User: How does a small helical binder hold a site where exposed aromatic and methionine side chains lie among positive charges and polar loop backbone? The target is a DUF1499 domain-containing protein, and the minibinder has 63 residues.

Target sequence: MISGFLKPIGIFDGKFYPCPNTPNCVSTQATDEKHKIDPIQYSGSLSEAKKNMLKIINSLKRSKIITDKEKYIHVEFRTATFKFVDDVEFLFNDKEKIIHFRSRARLGYSDMGVNRKRMNNIKNMYANF

Starting binder: QSPELIRLAEAFYDRYMQEREASGGPPPPPDDEAFERAMLRAFSEEVGISEEALERFFDRAAQ

Backbone model:
């Protein structure tokens, strides 16, 4: 299946764009069970949280940081052979000490839960800081 | 670059994933290169283009 609409990347009015109506997307800002996922909680400074997340991202295979701003990171992850791209965005809320994120595939309909598994892996790695 | 080959790869990917889900296959681990290599081999057989040539094509398409 070819997606007829690609959702943009970035922050609009303090929020990620919503997940498309396909199961290959998860978002901490989604409210429906198919797309919803819990955010990462952190302690300490925003600077430390940013450094920890960047260290995790840089340790993962085929990651490329596209945008690195004070409270926002956009990363592309490429698959090994077909080079399809998944976009992962992080938004840091330092008042609440949480990291919001959204992970979605650019193409296709189903990812068999790979986007959710990637984010759960990142959450686990972050918990070990 | 061939736009038709890209569209074939996208359609193949969706079909391959749908068939695996329908057969009750487990989700692949994140970053599972063996799973993706098997998928590339199956695509190679379907389109009659070697795995090596397909890898070069996808590398160029990704920049």
């Amino acid at each position: 299946m070819i997606s007829g609409f690609l959702k943009p990347i970035g922050i609009f009015d303090g929020k990620f764009y919503p997940c498309p109506n396909t199961p290959n997307c998860v978002s901490t800002q989604a409210t429906d069970e198919k797309h919803k996922i819990d955010p990462i909680q952190y302690s300490g400074s925003l600077s430390e949280a940013k450094k920890n997340m960047l260290k995790i991202i840089n340790s993962l295979k085929r990651s490329k940081i596209i945008t690195d701003k004070e409270k926002y990171i956009h990363v592309e992850f490429r698959t090994a052979t077909f080079k399809f791209v998944d976009d992962v965005e992080f938004l840091f809320n330092d008042k609440e000490k949480i990291i919001h994120f959204r992970s979605r595939a650019r193409l296709g309909y189903s990812d068999m839960g790979v986007n959710r598994k990637r984010m759960n892996n990142i959450k686990n790695m972050y918990a070990n800081f | 670059q061939s736009p038709e080959l890209i569209r074939l790869a996208e359609a193949f990917y969706d079909r391959y994933m749908q068939e695996r889900e329908a057969s009750g296959g487990p989700p692949p681990p994140p970053d599972d290169e063996a799973f993706e290599r098997a998928m590339l081999r199956a695509f190679s057989e379907e389109v009659g283009i070697s795995e090596e040539a397909l890898e070069r094509f996808f590398d160029r398409a990704a920049q």

Reply: It has to cover the greasy groups while offering partners to the polar ones it takes away from water. Every structure and effect discussed here is predicted, and none is measured. Each design is compared with the reference, meaning the best design so far.

User: Binder Phe58, in helix 3, rests against target Thr81 and Phe82. Could p.Phe58Leu cost the binder some of its grip?

Reply: Yes, the predicted grip loosens. No reliable bound arrangement emerges, but the smaller leucine probably covers this patch less well than an aromatic ring does.

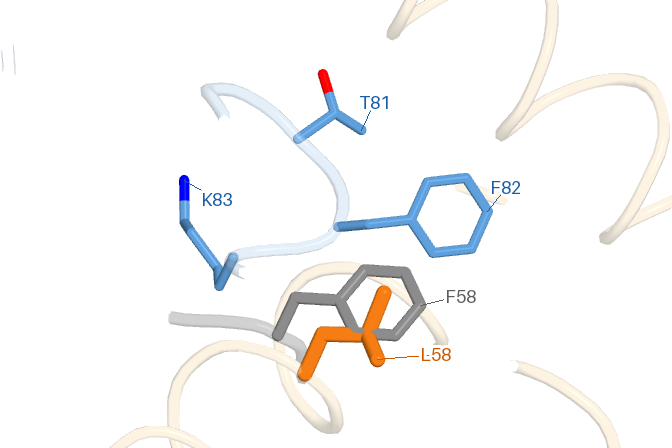
The p.Phe58Leu site, with the old side chain in gray, the new one in orange, and target Thr81, Phe82 and Lys83 in blue. Each close-up shows one of several predicted models, with close polar atoms joined by dashes; some don't hold up in repeat predictions, and the text doesn't count them.

User: Binder Asp14, in helix 1, touches target Gly108 and hydrogen-bonds to the Tyr109 backbone. If the p.Asp14Met design were made, would it lose grip?

Reply: No, its computed grip stays about the same. Methionine lies against target Tyr109 instead, so nonpolar contact may make up for the missing bond. The reference keeps aspartate.

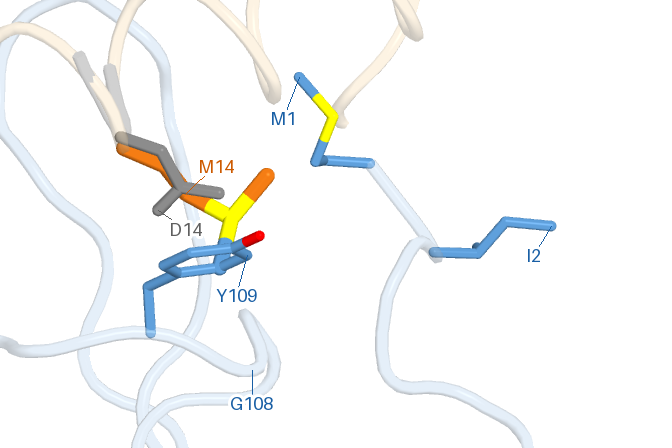
Substitution p.Asp14Met beside target Met1, Ile2, Gly108 and Tyr109.

User: I'm thinking about p.Tyr13Asn in helix 1, where the binder's tyrosine leans on target Phe84. Worth it?

Reply: Probably not; binding is predicted to fall. The binder's placement becomes uncertain, plausibly because a short amide cannot reach as far as tyrosine or replace its ring.

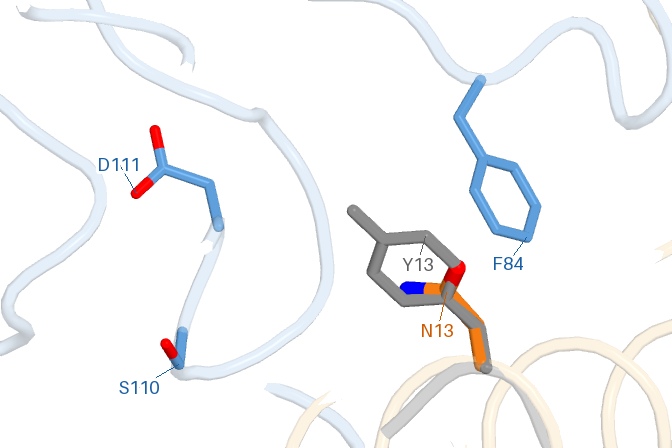
Substitution p.Tyr13Asn, overlaid on the reference pose, with target Phe84, Ser110 and Asp111.

User: One turn along, binder Met17 contacts target Asp111 and Met112. Is p.Met17Leu expected to increase affinity?

Reply: No; little change is expected, and methionine stays. Leucine keeps only the Met112 contact, and binder Pro28 parts from target Val114. Covering Met112 may be the main job here, and either side chain can do it.

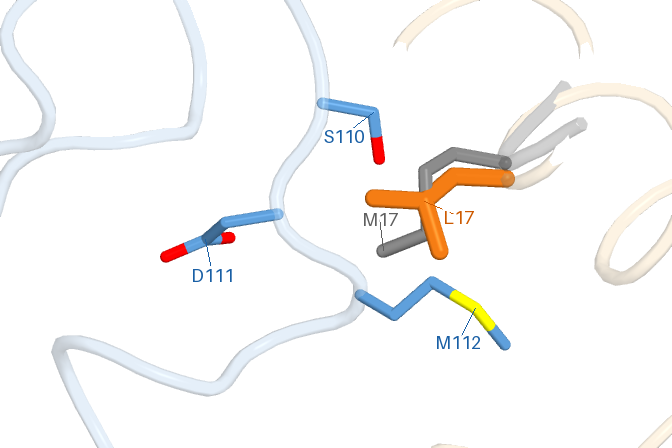
Substitution p.Met17Leu near target Ser110, Asp111 and Met112.

User: Gly25, in the binder's loop, only grazes target Met112. Tighter or looser binding after p.Gly25Leu?

Reply: Neither, really, in the prediction. Leucine also just brushes Met112, so the added bulk seems too peripheral to matter, and it is not carried forward.

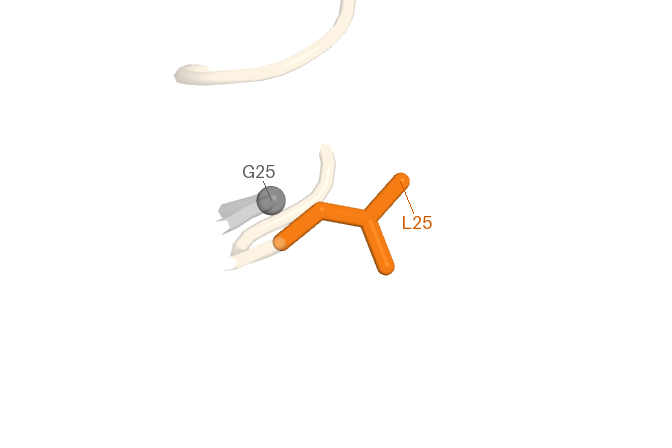
Substitution p.Gly25Leu, with no target residue near enough to show.

User: Binder Asp31, in the same loop, touches target Lys61 and forms a salt bridge with Arg62. Could p.Asp31Ile cost some grip?

Reply: Yes, the modelled grip loosens, and the complex is no longer well defined. A likely reason is that isoleucine brings no negative charge to these two basic residues.

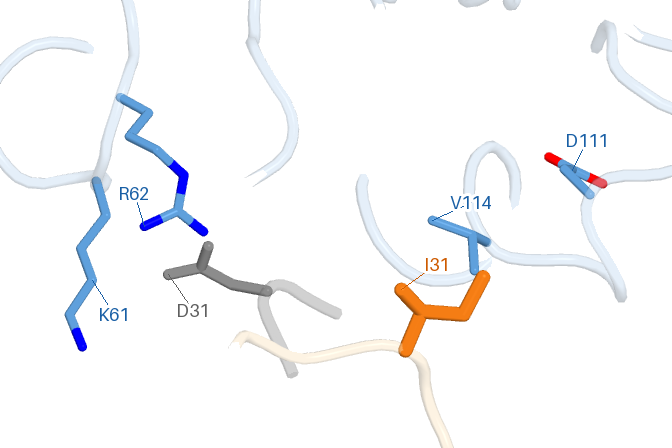
Substitution p.Asp31Ile, superimposed on the reference pose, with target Lys61, Arg62, Asp111 and Val114.

User: If that aspartate beside target Lys61 and Arg62 were lengthened by p.Asp31Glu, would the binder lose grip?

Reply: No, its predicted grip is much the same. Glutamate touches Lys61 but loses the Arg62 bridge, suggesting that nearby negative charge matters more than one exact pairing. The reference is unchanged.

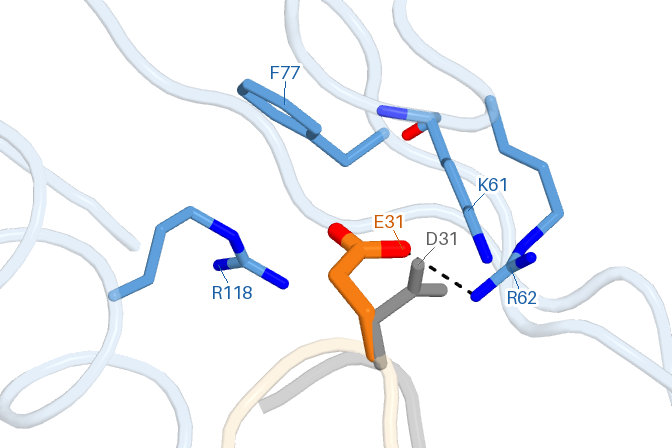
Substitution p.Asp31Glu among target Lys61, Arg62, Phe77 and Arg118.

User: Binder Arg20, in helix 1, lies against target Met112. Is p.Arg20Asn worth making?

Reply: Not for binding; no real change is expected, so arginine remains. Asparagine still meets Met112, although binder Pro28 loses target Val114. Arginine's charge and length appear dispensable.

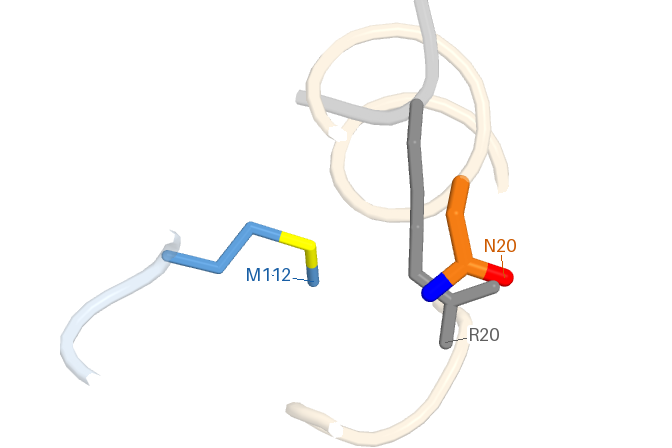
Substitution p.Arg20Asn next to target Met112.

User: Gln1, at the binder's tip, has no lasting contact with the target. Is p.Gln1Met expected to raise affinity?

Reply: No; expected affinity is about level. Methionine finds no steady partner either, presumably because this end lies outside the interface. The reference stands.

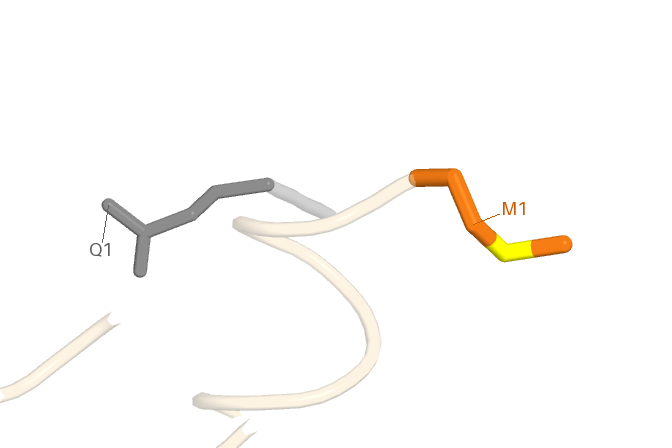
Substitution p.Gln1Met, with the old binder overlaid on the new pose and no target residue close enough to draw.

User: Back to binder Asp31 and its target neighbours, Lys61 and Arg62. Tighter or looser after p.Asp31Met?

Reply: Looser, by prediction, with no dependable docking. Flexible methionine and branched isoleucine both fall short while glutamate is tolerated, which points to charge more than shape.

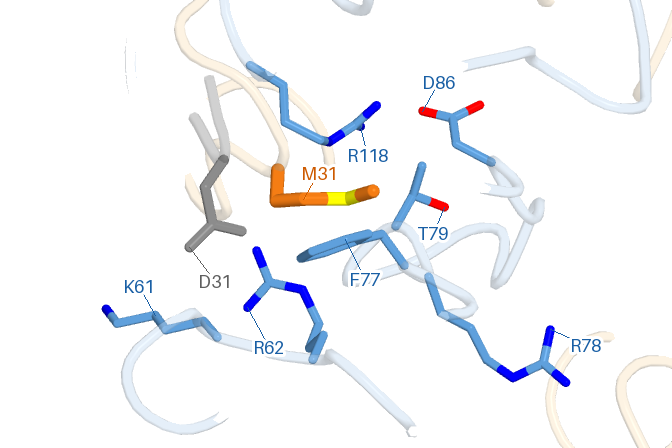
Substitution p.Asp31Met with target residues including Lys61, Arg62, Arg78 and Arg118.

User: Pro29, in the binder's loop, makes no consistent target contact. Could p.Pro29Asn weaken the grip?

Reply: No, the predicted grip tightens, and this design becomes the reference. Asn29 hydrogen-bonds to target Lys117, and binder Pro30 reaches Val114. Binder Asp31 loses its bridge to target Arg62, and binder Glu36 its contact with Thr79. The new bond, perhaps helped by a less constrained backbone, seems to outweigh those losses.

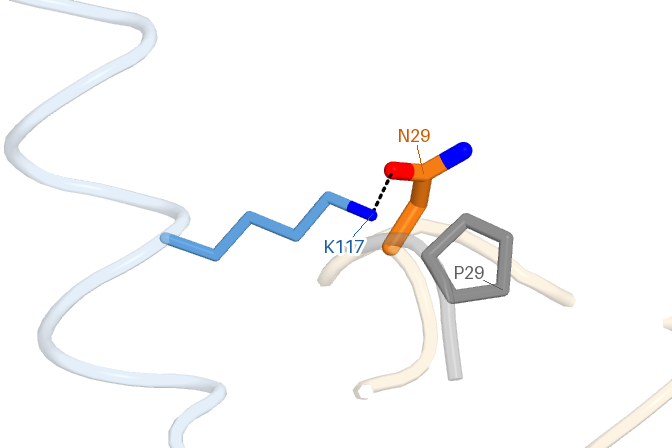
Substitution p.Pro29Asn beside target Lys117.

User: Binder Leu40, in helix 2, sits against target Thr81 and Phe82. If p.Leu40Tyr were added to the new reference, would it lose grip?

Reply: Yes, its computed grip would loosen greatly. The binder cannot be placed with confidence; tyrosine may be too large and polar for the space leucine fills.

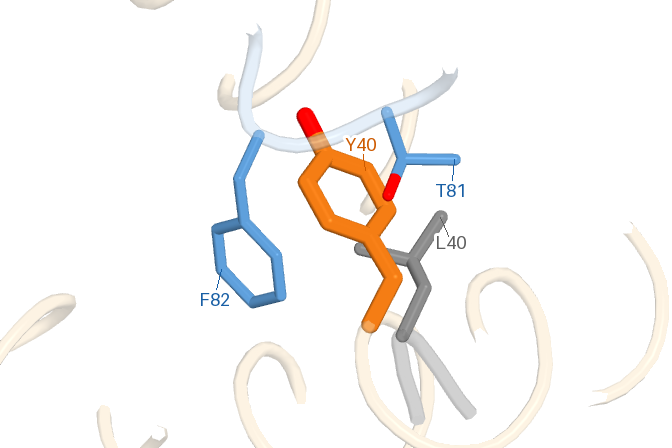
Substitution p.Leu40Tyr at target Thr81 and Phe82.

User: I'm considering p.Tyr13Phe, which keeps the binder ring that meets target Phe84. Worth it?

Reply: Probably not; binding is predicted to fall sharply, leaving no trustworthy pose. The ring contact alone does not explain that. Since asparagine also does worse, the position may need both the ring and a hydroxyl at its tip.

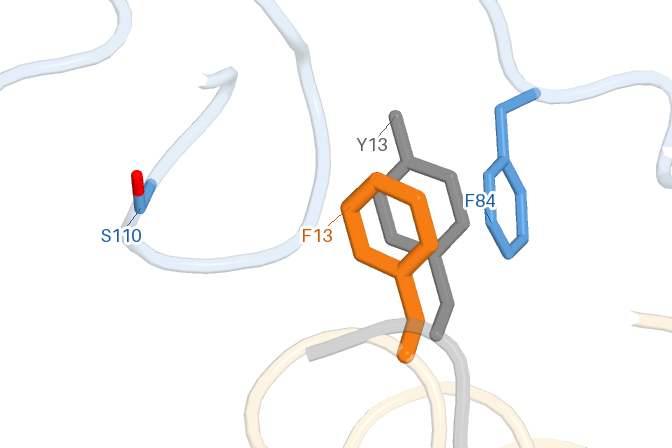
Substitution p.Tyr13Phe near target Phe84 and Ser110.

User: Binder Ala62, in helix 3, touches target Lys83. Is p.Ala62Leu expected to increase affinity?

Reply: No; a large decrease is expected. The bound geometry is unresolved, but leucine may crowd a spot where a methyl group lets the helix approach closely.

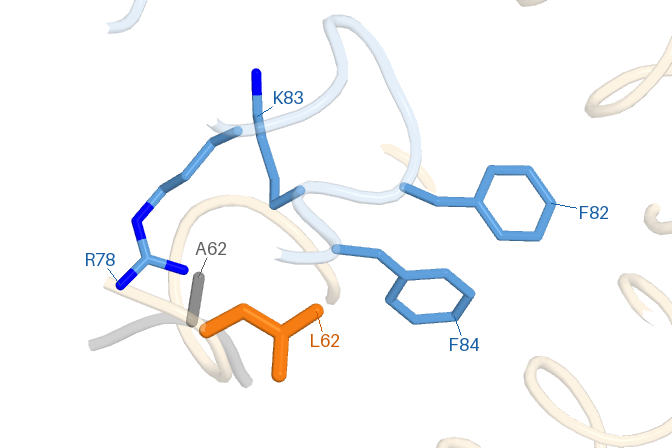
Substitution p.Ala62Leu with target Arg78, Phe82, Lys83 and Phe84.

User: Binder Glu36, in helix 2, lies against target Ala80 and Thr81, hydrogen-bonding to the threonine's side chain and backbone. Tighter or looser after p.Glu36Thr?

Reply: Far looser, as modelled, and with no settled placement. Threonine is probably too short to reproduce the bonds that glutamate's carboxylate makes with this target loop.

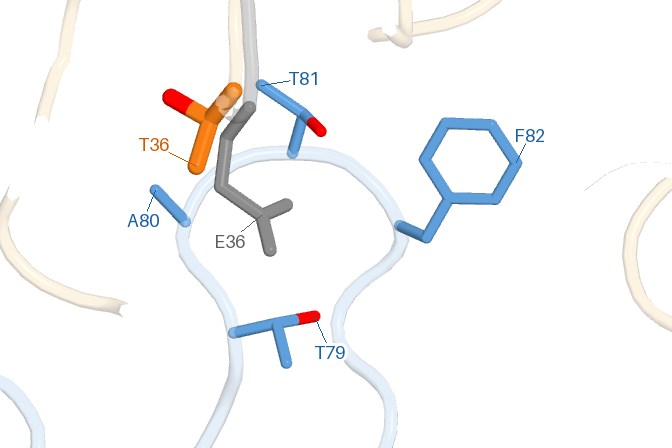
Substitution p.Glu36Thr, overlaid on the reference pose, with target Thr79, Ala80, Thr81 and Phe82.

User: Binder Ala9, in helix 1, contacts target Phe82. Could p.Ala9Val cost the binder some grip?

Reply: No, the predicted grip tightens greatly, making this the new reference. Valine reaches both Phe82 and Phe84, probably filling nonpolar space that alanine leaves open. Binder Tyr13 now touches target Gly108 and hydrogen-bonds to the Ser110 backbone, suggesting a role for its hydroxyl, while binder Glu36 bonds to Thr79. In exchange, binder Phe12 leaves target Phe82, and binder Pro27 and Asn29 lose their hydrogen bonds to Lys117.

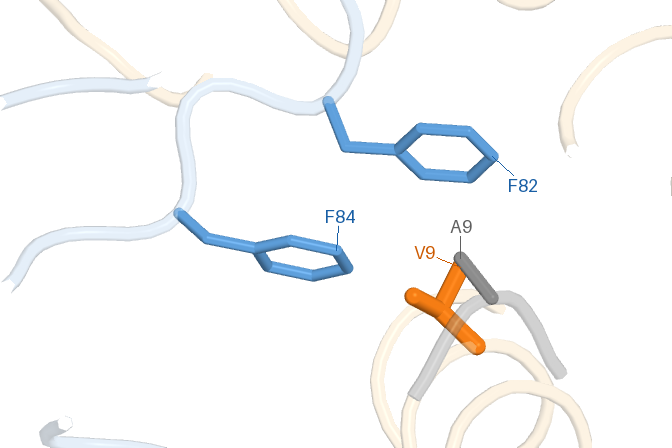
Substitution p.Ala9Val beside target Phe82 and Phe84.

User: Binder Glu21, in helix 1, hydrogen-bonds to target Ser110 and touches Met112. Would a p.Glu21Phe design lose grip?

Reply: Yes, its modelled grip would loosen considerably. Phenylalanine keeps the Met112 contact but cannot bond to Ser110. Binder Tyr13 also loses its Ser110 bond, and binder Arg20 and Pro27 leave Met112. Binder Pro30 gains target Val114 and binder Asp31 bridges to Arg62, but these apparently cannot offset the disruption around Ser110.

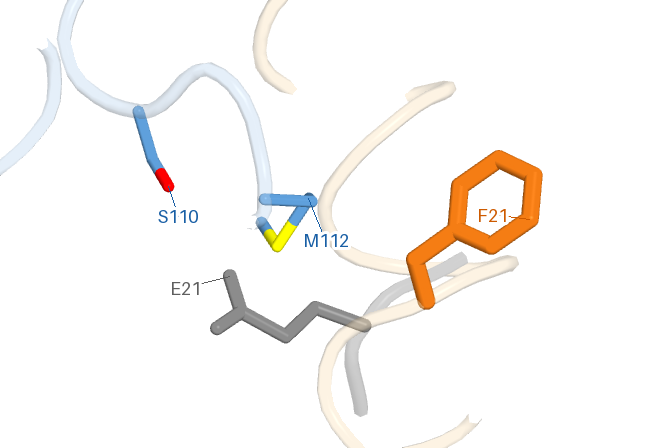
Substitution p.Glu21Phe near target Ser110 and Met112.

User: I'm thinking about p.Pro27Val in the binder's loop, where proline rests on target Met112. Worth it?

Reply: Probably, yes. A gain in binding is predicted, and the substitution is kept. Valine contacts target Met112, Gly113 and Lys117, and its backbone hydrogen-bonds to Lys117. Binder Asn29 regains its Lys117 bond, and binder Pro30 meets Arg118 while losing a backbone bond to Arg62. Binder Asp14 also parts from target Gly108. Removing proline's ring may let the loop settle closer to the target helix.

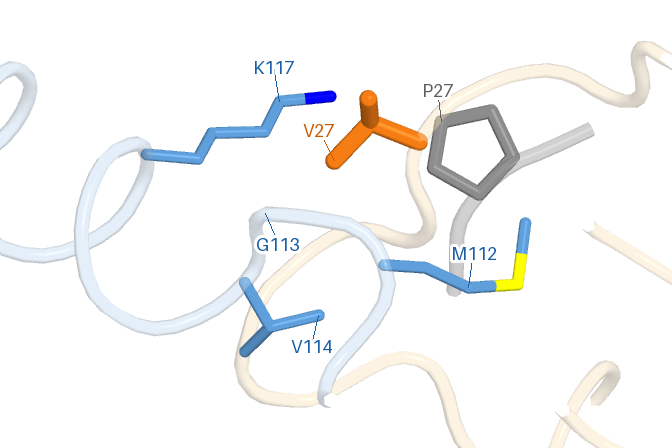
Substitution p.Pro27Val with target Met112, Gly113, Val114 and Lys117.

User: Which design is best overall?

Reply: The one combining p.Pro29Asn, p.Ala9Val and p.Pro27Val. It is predicted to bind far better than the starting binder, with a confidently modelled interface.

Final binder: QSPELIRLVEAFYDRYMQEREASGGPVPNPDDEAFERAMLRAFSEEVGISEEALERFFDRAAQ

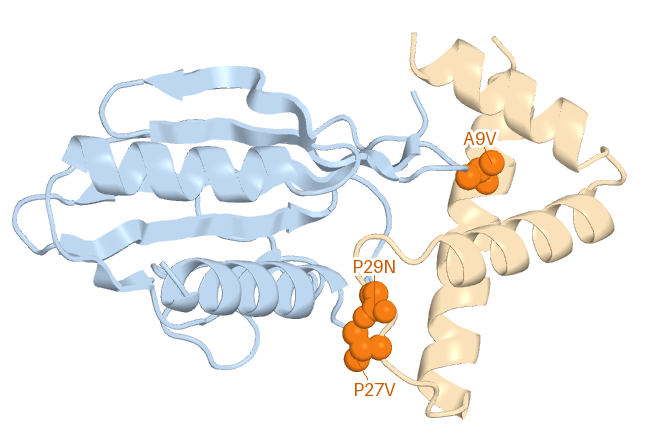
The whole final complex, with the target in pale blue, the binder in pale orange, and the substituted Val9, Val27 and Asn29 side chains as orange spheres.

User: So what does this target want from a binder?

Reply: The predictions favor a closely fitted nonpolar surface around target Phe82 and Phe84, supplied by binder Val9, Tyr13, Met39, Leu40, Phe43 and Phe58. Size appears to matter in both directions: valine is favored over alanine at 9, but tyrosine at 40, leucine at 58 and leucine in place of Ala62 are disfavored.

They also favor polar groups that reach the target's loops: binder Glu36 for Thr79 through Phe82, and binder Glu21 and the Tyr13 hydroxyl for Ser110. Replacements that remove those groups are best avoided. Binder position 31 prefers an acid to a hydrophobic side chain, near target Lys61 and Arg62.

Along target Met112 through Arg118, the predictions favor a binder loop with valine at 27 and asparagine at 29 in place of prolines. Binder positions 1, 14, 17, 20 and 25 each tolerate the one substitution examined, with no predicted gain.